An antibody Fv against a bacterial stress-response A/B barrel domain protein

The surface that this antibody covers is made mostly of loops and the helices beside them. It is strongly polar, with lysines and acidic side chains interspersed among a few nonpolar ones. The target is a bacterial stress-response A/B barrel domain-containing protein, possibly a single domain of it. All structures here are modeled, and every statement about binding is a prediction drawn from those models, with nothing measured.

Target sequence: MINHGVVFTLKSDSVLSLEAFLTEALKLKKIDGLMDFQIVRETSPKNKFEFGLFMKFKNPKTYQYYNNHPDHVSFVQNIWIPNVEDFMEIDYEKIL

Starting antibody: VH: EVQLVQSGAEVKKPGASVKVSCKASGYTFTEDYFYWVRQAPGQGLEWIGEIFHSGRYKNFNEKFKSRATLTVDTSTSTAYLELSSLRSEDTAVYYCAREDDEDYWGQGTLVTVSS VL: DIQMTQSPSSLSASVGDRVTITCKASQNIYRGLAWFQQKPGKAPKGLIRSANELESGVPSRFSGSGSGTDFTLTISSLQPEDFATYYCQQDDGAQTTFGQGTKVEIK

Predicted starting complex, target first:
């Protein structure tokens, strides 16, 4: 099981509203192999990022399928890059 | 309780095709993989391929890629394996399996290929 | 393709014995290894996932260890119902592959 998380903040002058951006992000849920999709808001003042996307994949081959999927590539190029100011990714697996 | 019930035994001639069904019940058919494994008499387990519940993601053992077709009918919660251009060495028990939080296997389907 | 080699191919043991089966991957598969049990005429049954996580309902006498290329299934005290064939499986690579199996027989 591979967990993929990204925390991010939108540009102050982003082309899309928050609602429109999140509506586009939610479409990623339809990509086969993506499980437990969550869109979350940061609630701690200790972190500079405002939102997060979290998801799971059975194994590396299903994660690679997502990463290379045309809808994901299109989302990154047409939605993510124009609107996201800063982000941090973490890929992790359960140890305990 | 989750159950995987497979179609019955089949006898085929070389060159024919076979389609094995695997009906899932007792569970919502979402965020889940079906995979197919076969076992020739007296031999070990051999992975054929896997398919996601929506039917778009598929992956195959290269040995079978040209002859195997995996499909899912979501309305009946049924996965299918079709194997074409059968040979005598395709004689085996064919299993469907599902893995999410728990491991579930069908009862197996004997496919016999003989002239 | 990632090759999985089990050792031994077969073994004879008595009830109460400690049994150890090894599985070696041809390349690093991290913890992407599962163990299965199969009795004659039956479908395989999952025992362990992710190298060391017991499947639901599996007795605690079963344990898995290892990461990378070298993995071990241990049965701490063999019971009559444990005489079966055991398979390792990797799903880390582009293809899923099984080991050739280890038959555990009554001595």
């Amino acid at each position: 099981m591979i967990n993929h998380g990204v925390v991010f903040t939108l540009k102050s002058d982003s082309v899309l509203s928050l609602e429109a951006f999140l509506t586009e992000a939610l479409k990623l849920k339809k990509i086969d192999g993506l499980m437990d999709f969550q869109i979350v808001r940061e609630t701690s003042p200790k972190n500079k990022f405002e939102f997060g996307l979290f998801m799971k994949f059975k194994n590396p081959k299903t994660y690679q399928y997502y990463n290379n999927h045309p809808d994901h590539v299109s989302f990154v190029q047409n939605i993510w890059i124009p609107n996201v100011e800063d982000f941090m990714e973490i890929d992790y697996e359960k140890i305990l | 309780e989750v159950q995987l019930v497979q179609s019955g035994a089949e006898v085929k001639k070389p060159g024919a095709s076979v389609k094995v069904s695997c009906k899932a019940s007792g569970y919502t058919f979402t965020e889940d993989y079906f995979y197919w494994v076969r076992q020739a008499p007296g031999q070990g387990l051999e992975w054929i391929g896997e398919i996601f519940h929506s039917g778009r993601y598929k992956n195959f053992n290269e040995k079978f890629k040209s002859r195997a077709t995996l499909t899912v009918d979501t309305s009946t919660s049924t996965a299918y394996l079709e194997l074409s251009s059968l040979r005598s060495e395709d004689t085996a028990v064919y299993y469907c399996a599902r893995e999410d939080d728990e491991d579930y296997w069908g009862q197996g389907t004997l496919v016999t290929v003989s002239s | 393709d990632i090759q999985m080699t089990q050792s031994p191919s077969s073994l004879s043991a008595s009830v109460g014995d400690r049994v150890t089966i090894t599985c070696k991957a041809s390349q690093n598969i991290y913890r992407g290894l599962a163990w299965f049990q199969q009795k004659p005429g039956k479908a395989p049954k999952g025992l362990i996932r992710s190298a060391n996580e017991l499947e639901s309902g599996v007795p605690s006498r079963f344990s898995g260890s290892g990461s990378g290329t070298d993995f071990t299934l241990t049965i701490s005290s063999l019971q009559p119902e444990d005489f079966a064939t055991y398979y390792c499986q990797q799903d880390d690579g582009a293809q899923t592959t099984f080991g050739q199996g280890t038959k555990v027989e009554i001595k």

Numbering runs sequentially along each chain and follows no antibody scheme. Antibody residues are marked heavy-chain or light-chain, and unmarked residues belong to the target. At the start, the heavy-chain CDR-H2 loop gathers around Asp32, heavy-chain Glu99 and Glu50 pair with Lys58 and Lys61, and heavy-chain Tyr33 lies against Lys58 and Thr62. Each variant is compared with its parent, the best design so far.

With light-chain G32H+D92Y, predicted affinity rises. Light-chain Gly32 has no side chain and no steady contact, whereas the histidine packs against Met1 and Ile2 and hydrogen-bonds to Glu93. Light-chain Asp92 only grazes Pro60, but the tyrosine rests on it, as aromatic rings often do on proline. Light-chain Glu53 also gains a salt bridge to Lys94. Either ring may contribute, and both carry forward in the new parent.

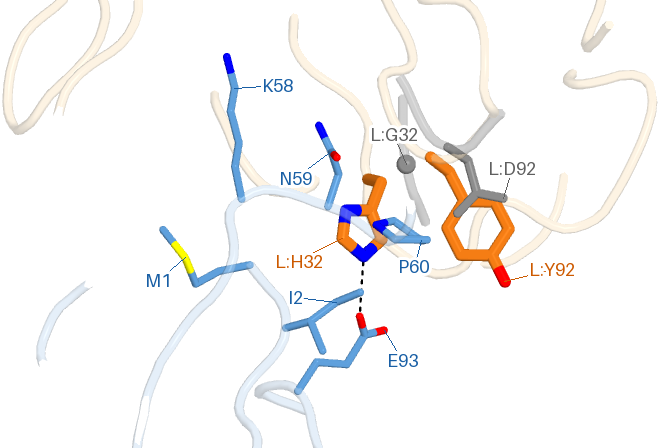
Light-chain G32H+D92Y beside Met1, Ile2, Pro60 and Glu93, with old side chains in gray, new ones in orange and target residues in blue. Each close-up shows one of several predicted models, with close polar atoms joined by dashes; some don't hold up in repeat predictions, and the text doesn't count them.

Heavy-chain Y33H + light-chain T96I lowers predicted affinity. The first mutation puts a smaller, more polar ring where tyrosine covers Lys58 and Thr62, and the second removes a hydroxyl that hydrogen-bonds to Lys61. The variant cannot be placed reliably on the target, so its contacts and the cause remain uncertain.

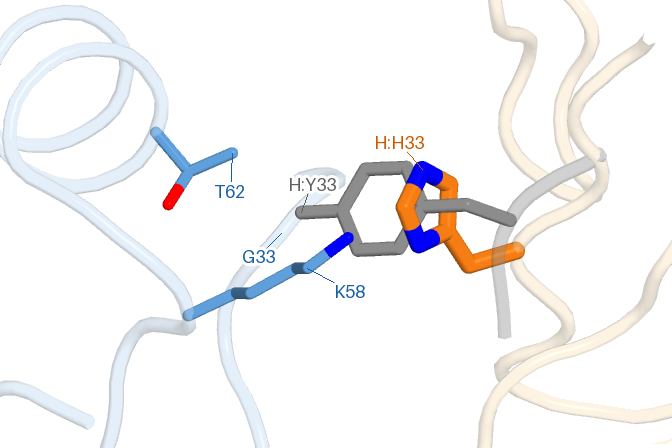
Heavy-chain Y33H with target residues Gly33, Lys58 and Thr62.

Light-chain R31K+T96N leaves predicted affinity about level. The lysine, like the arginine before it, merely brushes Glu93 and Ile95, and the asparagine preserves the hydrogen bond to Lys61. That lysine of the target also gains contacts with heavy-chain Asn59 and the light-chain CDR-L3 backbone, to no evident benefit. The parent is retained.

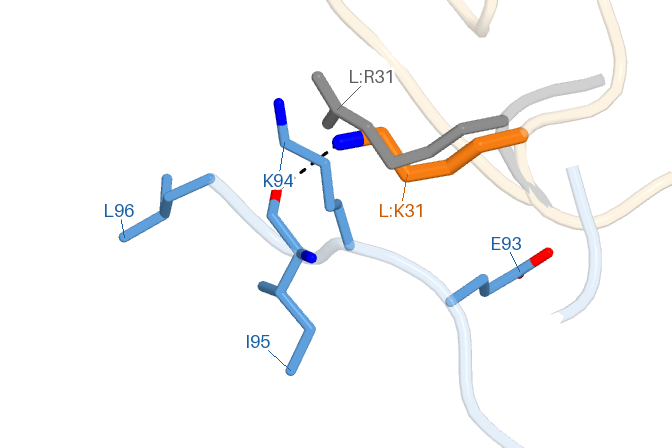
Light-chain R31K beside the target stretch from Glu93 to Leu96.

Predicted affinity falls with heavy-chain Y57F+N59Q. In the parent, heavy-chain Tyr57 lies against Asp32, Thr62 and Tyr65, while heavy-chain Asn59 scarcely reaches Lys61. The lost hydroxyl may matter on so polar a patch, or the longer amide may fit poorly. No dependable model of the complex emerges to distinguish these possibilities.

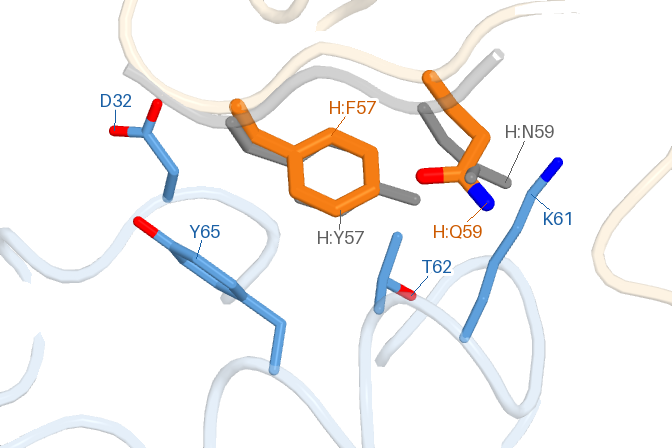
Heavy-chain Y57F+N59Q with Asp32, Lys61, Thr62 and Tyr65 of the target.

Heavy-chain Y33N + light-chain G93P makes little difference to predicted affinity. The asparagine gives up most of the tyrosine's packing, while the proline settles against Pro60 and its backbone hydrogen-bonds to Asn59 and Lys61. Contacts around Asp32 rearrange, and heavy-chain Glu50 loses its salt bridge to Lys61. Gains and losses plausibly cancel, and neither mutation is kept.

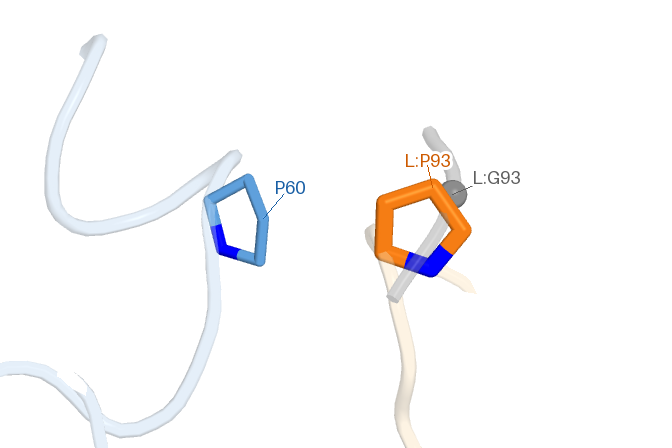
Light-chain G93P next to Pro60 of the target.

For heavy-chain F52I+R56Y + light-chain Y30F+Y92T, predicted affinity falls sharply. The variant removes the rings that cover Asp32 and Gly33 (heavy-chain Phe52) and Pro60 (light-chain Tyr92), along with the charge that heavy-chain Arg56 offers Asp32. Light-chain Tyr30 has little contact to lose. The accumulated losses could explain the drop, although the bound arrangement is too uncertain to tell.

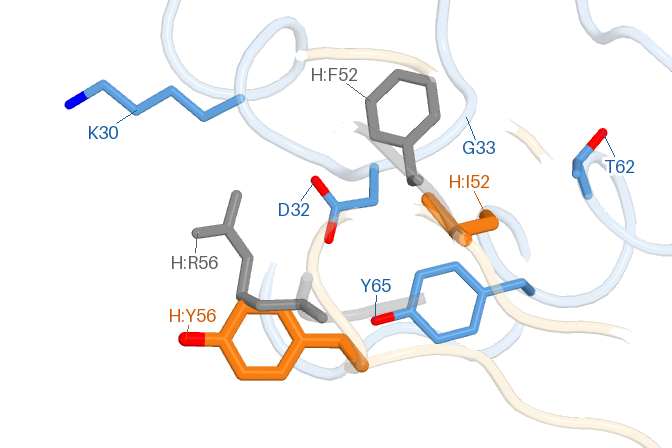
Heavy-chain R56Y and F52I near Lys30, Asp32, Gly33, Thr62 and Tyr65.

Heavy-chain Y57F + light-chain Y30F+R31K+T96K also brings a steep fall in predicted affinity, again without a trustworthy model. Heavy-chain Tyr57 loses its hydroxyl once more, and a lysine replaces the light-chain threonine that hydrogen-bonds to Lys61, inviting repulsion. These seem likelier causes than the two mutations at light-chain positions that hardly reach the target.

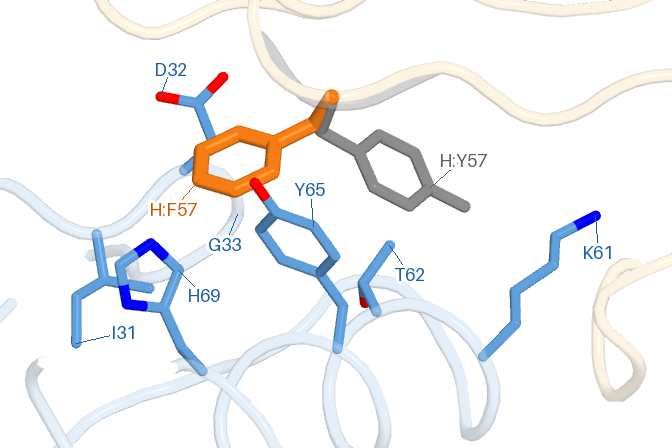
Heavy-chain Y57F, with the variant laid onto the parent's pose, near Asp32, Lys61, Thr62 and Tyr65.

Heavy-chain Y33F+R56K + light-chain Y30R+A94D raises predicted affinity. The clearest gain is a salt bridge from light-chain Arg30 to Glu93, which the tyrosine only skimmed. Heavy-chain Phe33 keeps the packing on Lys58 and Thr62 without a hydroxyl. Heavy-chain Lys56 still lies against Asp32 but lacks the arginine's salt bridge to it and hydrogen bond to the Lys30 backbone. Light-chain Asp94 stays at the fringe of Lys61, and light-chain Glu53 loses its bridge to Lys94. The new charge pair is a plausible cause, though not isolated, and all four mutations enter the parent.

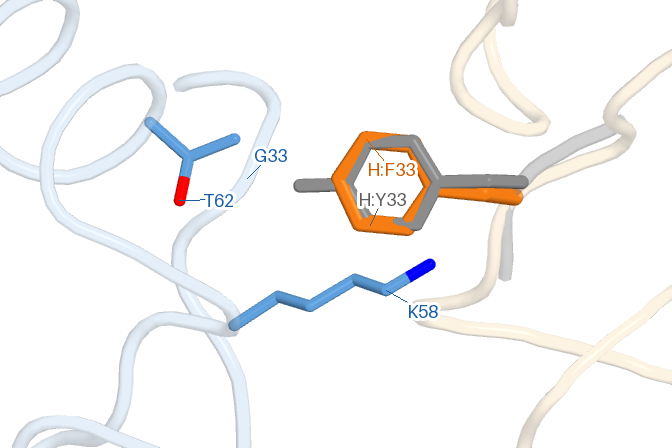
Heavy-chain Y33F against Gly33, Lys58 and Thr62.

Predicted affinity holds roughly steady with heavy-chain Y35Q+K56Y + light-chain D91N+T96A. Heavy-chain Gln35 gives up only a marginal contact with Lys58. Heavy-chain Tyr56 keeps both the packing and the backbone hydrogen bond to Asp32, suggesting that a charge is dispensable here. Light-chain Asn91 hydrogen-bonds to Asn59 through its backbone and packs on Lys58, perhaps offsetting the bond to Lys61 lost with light-chain Ala96. The parent stands.

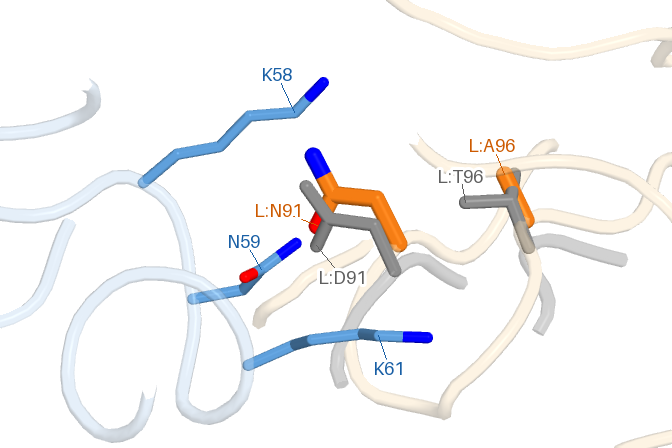
Light-chain D91N+T96A with Lys58, Asn59 and Lys61 of the target.

With heavy-chain Y35H + light-chain N52F, predicted affinity rises. The histidine hydrogen-bonds to Lys58, which the tyrosine hardly reached. Light-chain Asn52 only brushes Ile95, but phenylalanine spreads over Lys94, Ile95 and Leu96, a good match for two aliphatic side chains and a lysine's hydrocarbon stem. Salt bridges also form from light-chain Glu53 to Lys94 and from light-chain Asp91 to Lys58. Both mutations carry forward.

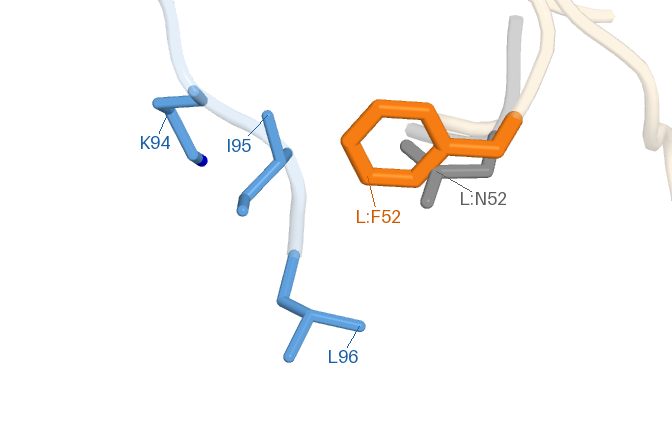
Light-chain N52F with target residues Lys94, Ile95 and Leu96.

Heavy-chain F33W + light-chain R30T+R31E+Q95L sends predicted affinity far down. Light-chain Thr30 cannot keep the salt bridge to Glu93. Light-chain Glu31 loses the arginine's packing and hydrogen bond with Ile95 and brings a negative charge close to Glu93. Turning attraction into repulsion is the likeliest explanation, since the tryptophan retains the old packing and adds Gly33, while the leucine remains at the margin of Lys61.

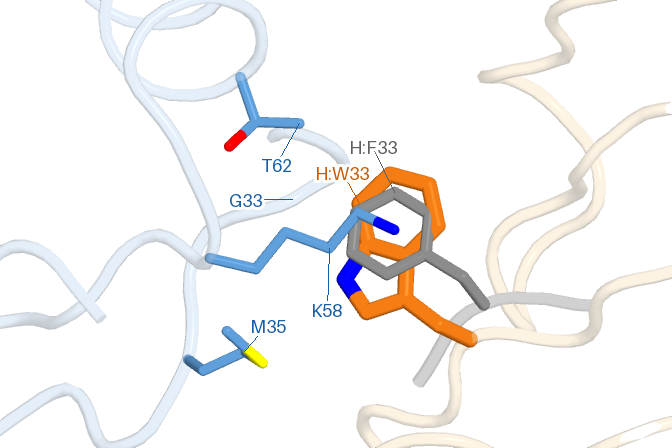
Heavy-chain F33W among Gly33, Met35, Lys58 and Thr62.

Predicted affinity falls for heavy-chain E31K + light-chain E53D. Heavy-chain Glu31 sits near the like-charged Asp36, so a lysine might seem a better match. Yet the glutamate also packs on Met35 and hydrogen-bonds to the Asp36 backbone, and the lysine trades both for a bond to the Lys29 backbone. The shorter light-chain Asp53 keeps its bridge to Lys94, but light-chain Phe52 loses contact with Ile95. Lost packing at either site may be responsible.

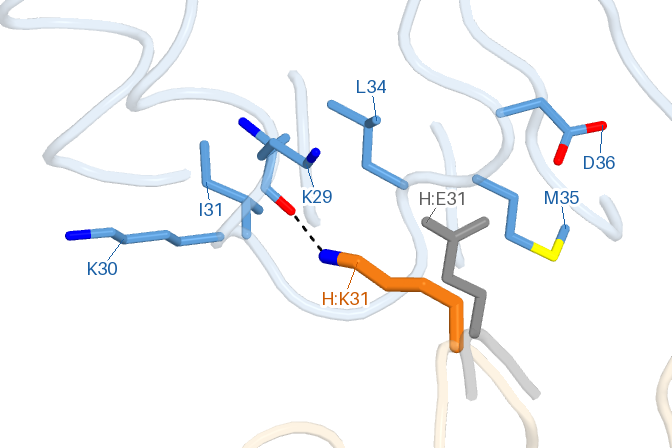
Heavy-chain E31K near Lys29, Lys30, Met35 and Asp36.

Heavy-chain H35Y+S54R + light-chain R31S+Q95E raises predicted affinity. Heavy-chain Ser54 offers Asp32 a hydrogen bond, whereas arginine forms a salt bridge with it, packs on Lys30 and hydrogen-bonds to the backbones of Lys29 and Lys30. The other three new residues make no steady contact, so the histidine's bond to Lys58 and the light-chain arginine's hold on Ile95 disappear. Salt bridges from heavy-chain Glu50 to Lys61 and light-chain Asp91 to Lys58 go too. The new arginine probably outweighs these losses, and the whole variant becomes the parent.

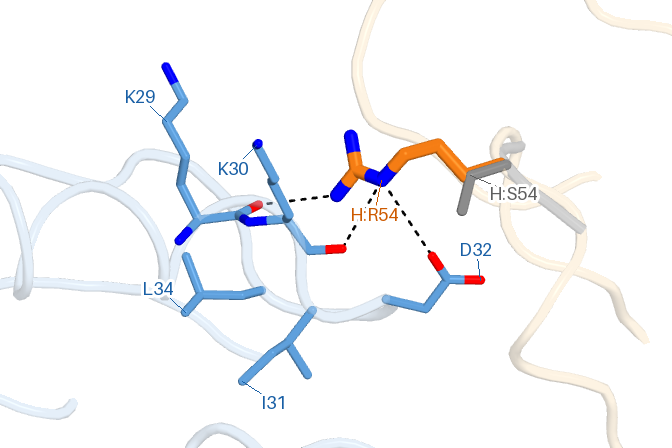
Heavy-chain S54R beside Lys29, Lys30 and Asp32.

With heavy-chain Y35F+Y57K, predicted affinity falls. Neither ring at heavy-chain position 35 makes steady contact. The lysine keeps the contacts with Asp32 and Tyr65 but loses the tyrosine's packing on Lys61 and Thr62, and heavy-chain Phe33 slips off Met35 and Thr62. Salt bridges shift without making up the difference. A flexible chain seems a poor substitute for the broad ring.

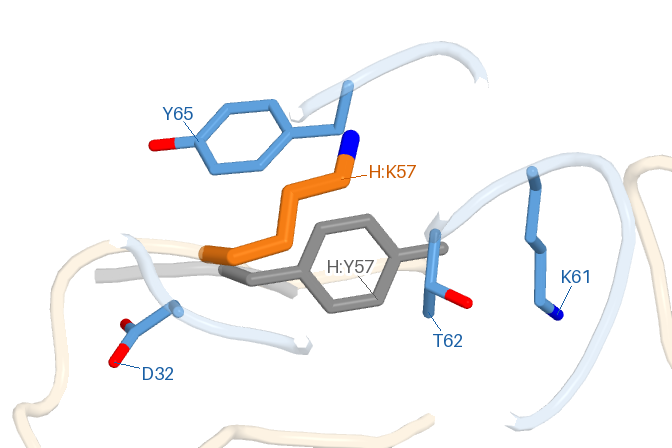
Heavy-chain Y57K with Asp32, Lys61, Thr62 and Tyr65 of the target.

Heavy-chain R54H + light-chain D94T lowers predicted affinity. Histidine, shorter and mostly uncharged, only grazes Asp32 and makes none of the arginine's contacts with Lys29 and Lys30. Light-chain position 94 remains peripheral. Heavy-chain Phe33 loses Met35, and although Lys61 gains a salt bridge and a hydrogen bond, these apparently cannot replace the arginine's network.

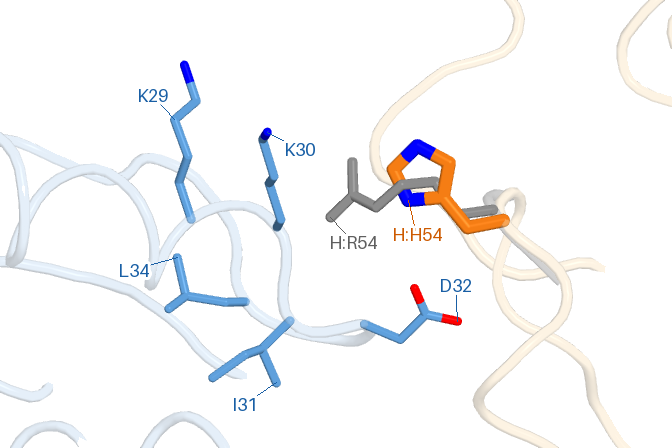
Heavy-chain R54H near Lys29, Lys30 and Asp32.

Predicted affinity is essentially unchanged by heavy-chain F33L+Y35L. Heavy-chain Leu33 still packs on Lys58 and Thr62, though no longer on Met35, so an aliphatic side chain appears adequate. Heavy-chain position 35 remains out of contact, while interactions around Lys58, Asn59 and Lys61 reshuffle. The mutations are not adopted.

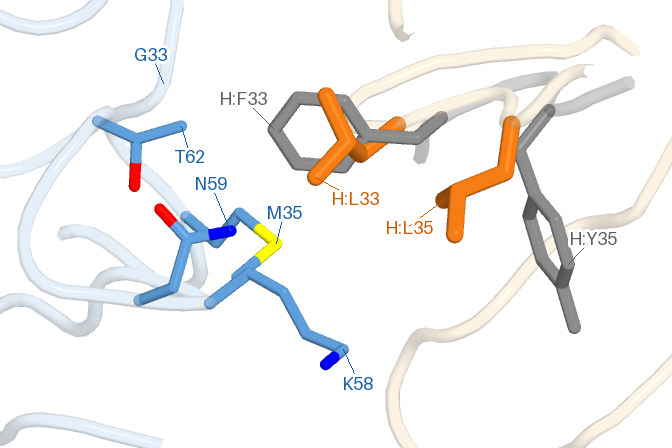
Heavy-chain F33L+Y35L with Met35, Lys58, Asn59 and Thr62 of the target.

Heavy-chain F33T+Y57V+E99R + light-chain F52M produces a large fall in predicted affinity. Three packing rings are removed, and the glutamate paired with Lys58 becomes a residue of the same charge as that lysine. Any of these could hurt, and the model is too uncertain to apportion the loss.

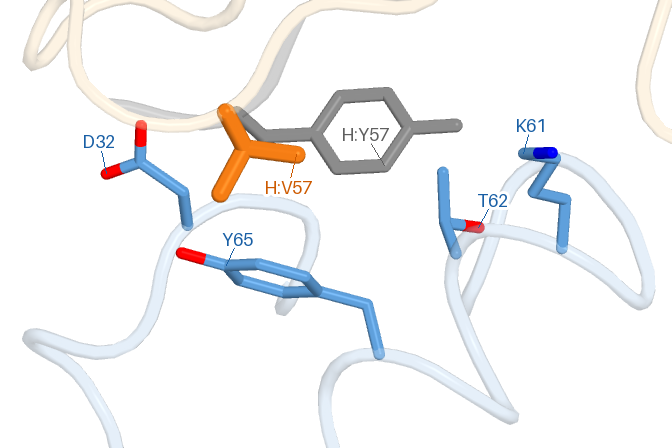
Heavy-chain Y57V, with the variant superposed on the parent's pose, beside Asp32, Lys61, Thr62 and Tyr65.

For heavy-chain F52I + light-chain E53P, predicted affinity falls steeply. The phenylalanine spans Asp32, Gly33 and Met35, but isoleucine reaches only Asp32, and heavy-chain Phe33 and Lys56 lose packing as well. A flat ring can approach a glycine closely, which may be harder for a branched side chain. The proline abolishes the salt bridge to Lys94, so both mutations may share in the drop.

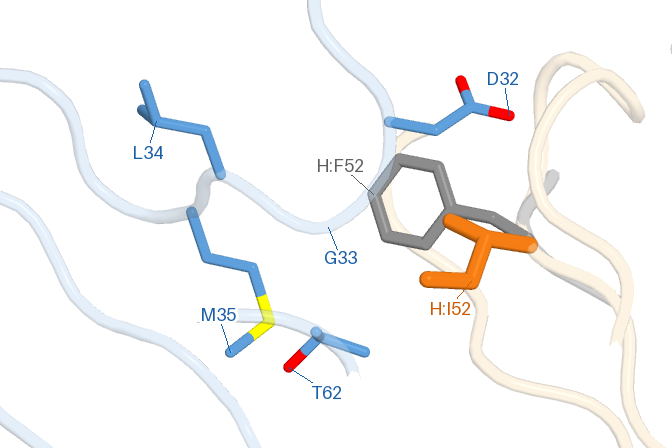
Heavy-chain F52I near Asp32, Gly33 and Met35.

The best design overall is the parent established by heavy-chain H35Y+S54R + light-chain R31S+Q95E. Relative to the start, it carries heavy-chain Y33F+S54R+R56K and light-chain Y30R+R31S+G32H+N52F+D92Y+A94D+Q95E. Its predicted affinity is far higher, and its interface is modeled with moderate confidence.

Final antibody: VH: EVQLVQSGAEVKKPGASVKVSCKASGYTFTEDFFYWVRQAPGQGLEWIGEIFHRGKYKNFNEKFKSRATLTVDTSTSTAYLELSSLRSEDTAVYYCAREDDEDYWGQGTLVTVSS VL: DIQMTQSPSSLSASVGDRVTITCKASQNIRSHLAWFQQKPGKAPKGLIRSAFELESGVPSRFSGSGSGTDFTLTISSLQPEDFATYYCQQDYGDETTFGQGTKVEIK

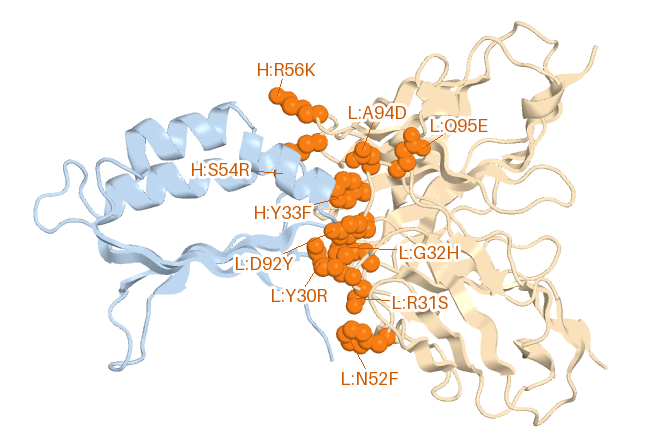
The whole final complex, with the target in pale blue, the antibody in pale orange and side chains that differ from the start as orange spheres.

Because the mutations always come in groups, preferences at single positions are inferences. Around Asp32, the predictions favor a long, positive arginine at heavy-chain position 54, phenylalanine at heavy-chain 52 over Gly33 and Met35, and tyrosine at heavy-chain 57 across Lys61, Thr62 and Tyr65. Heavy-chain Glu31 is best left against Met35. Near Lys58, they favor keeping heavy-chain Glu99, with phenylalanine or leucine at heavy-chain 33. Heavy-chain positions 35 and 56 appear more tolerant.

On the light-chain side, the predictions favor Arg30 and His32 facing Glu93, Glu53 facing Lys94, Phe52 over Ile95 and Leu96, and Tyr92 on Pro60. They argue against negative charge near Glu93, positive charge directed at Lys58 or Lys61, and replacement of heavy-chain Phe52 or Tyr57. Extra polar contacts to Lys61 bring little predicted return. The favored binder pairs the target's exposed charges and lays rings over the nonpolar patches between them.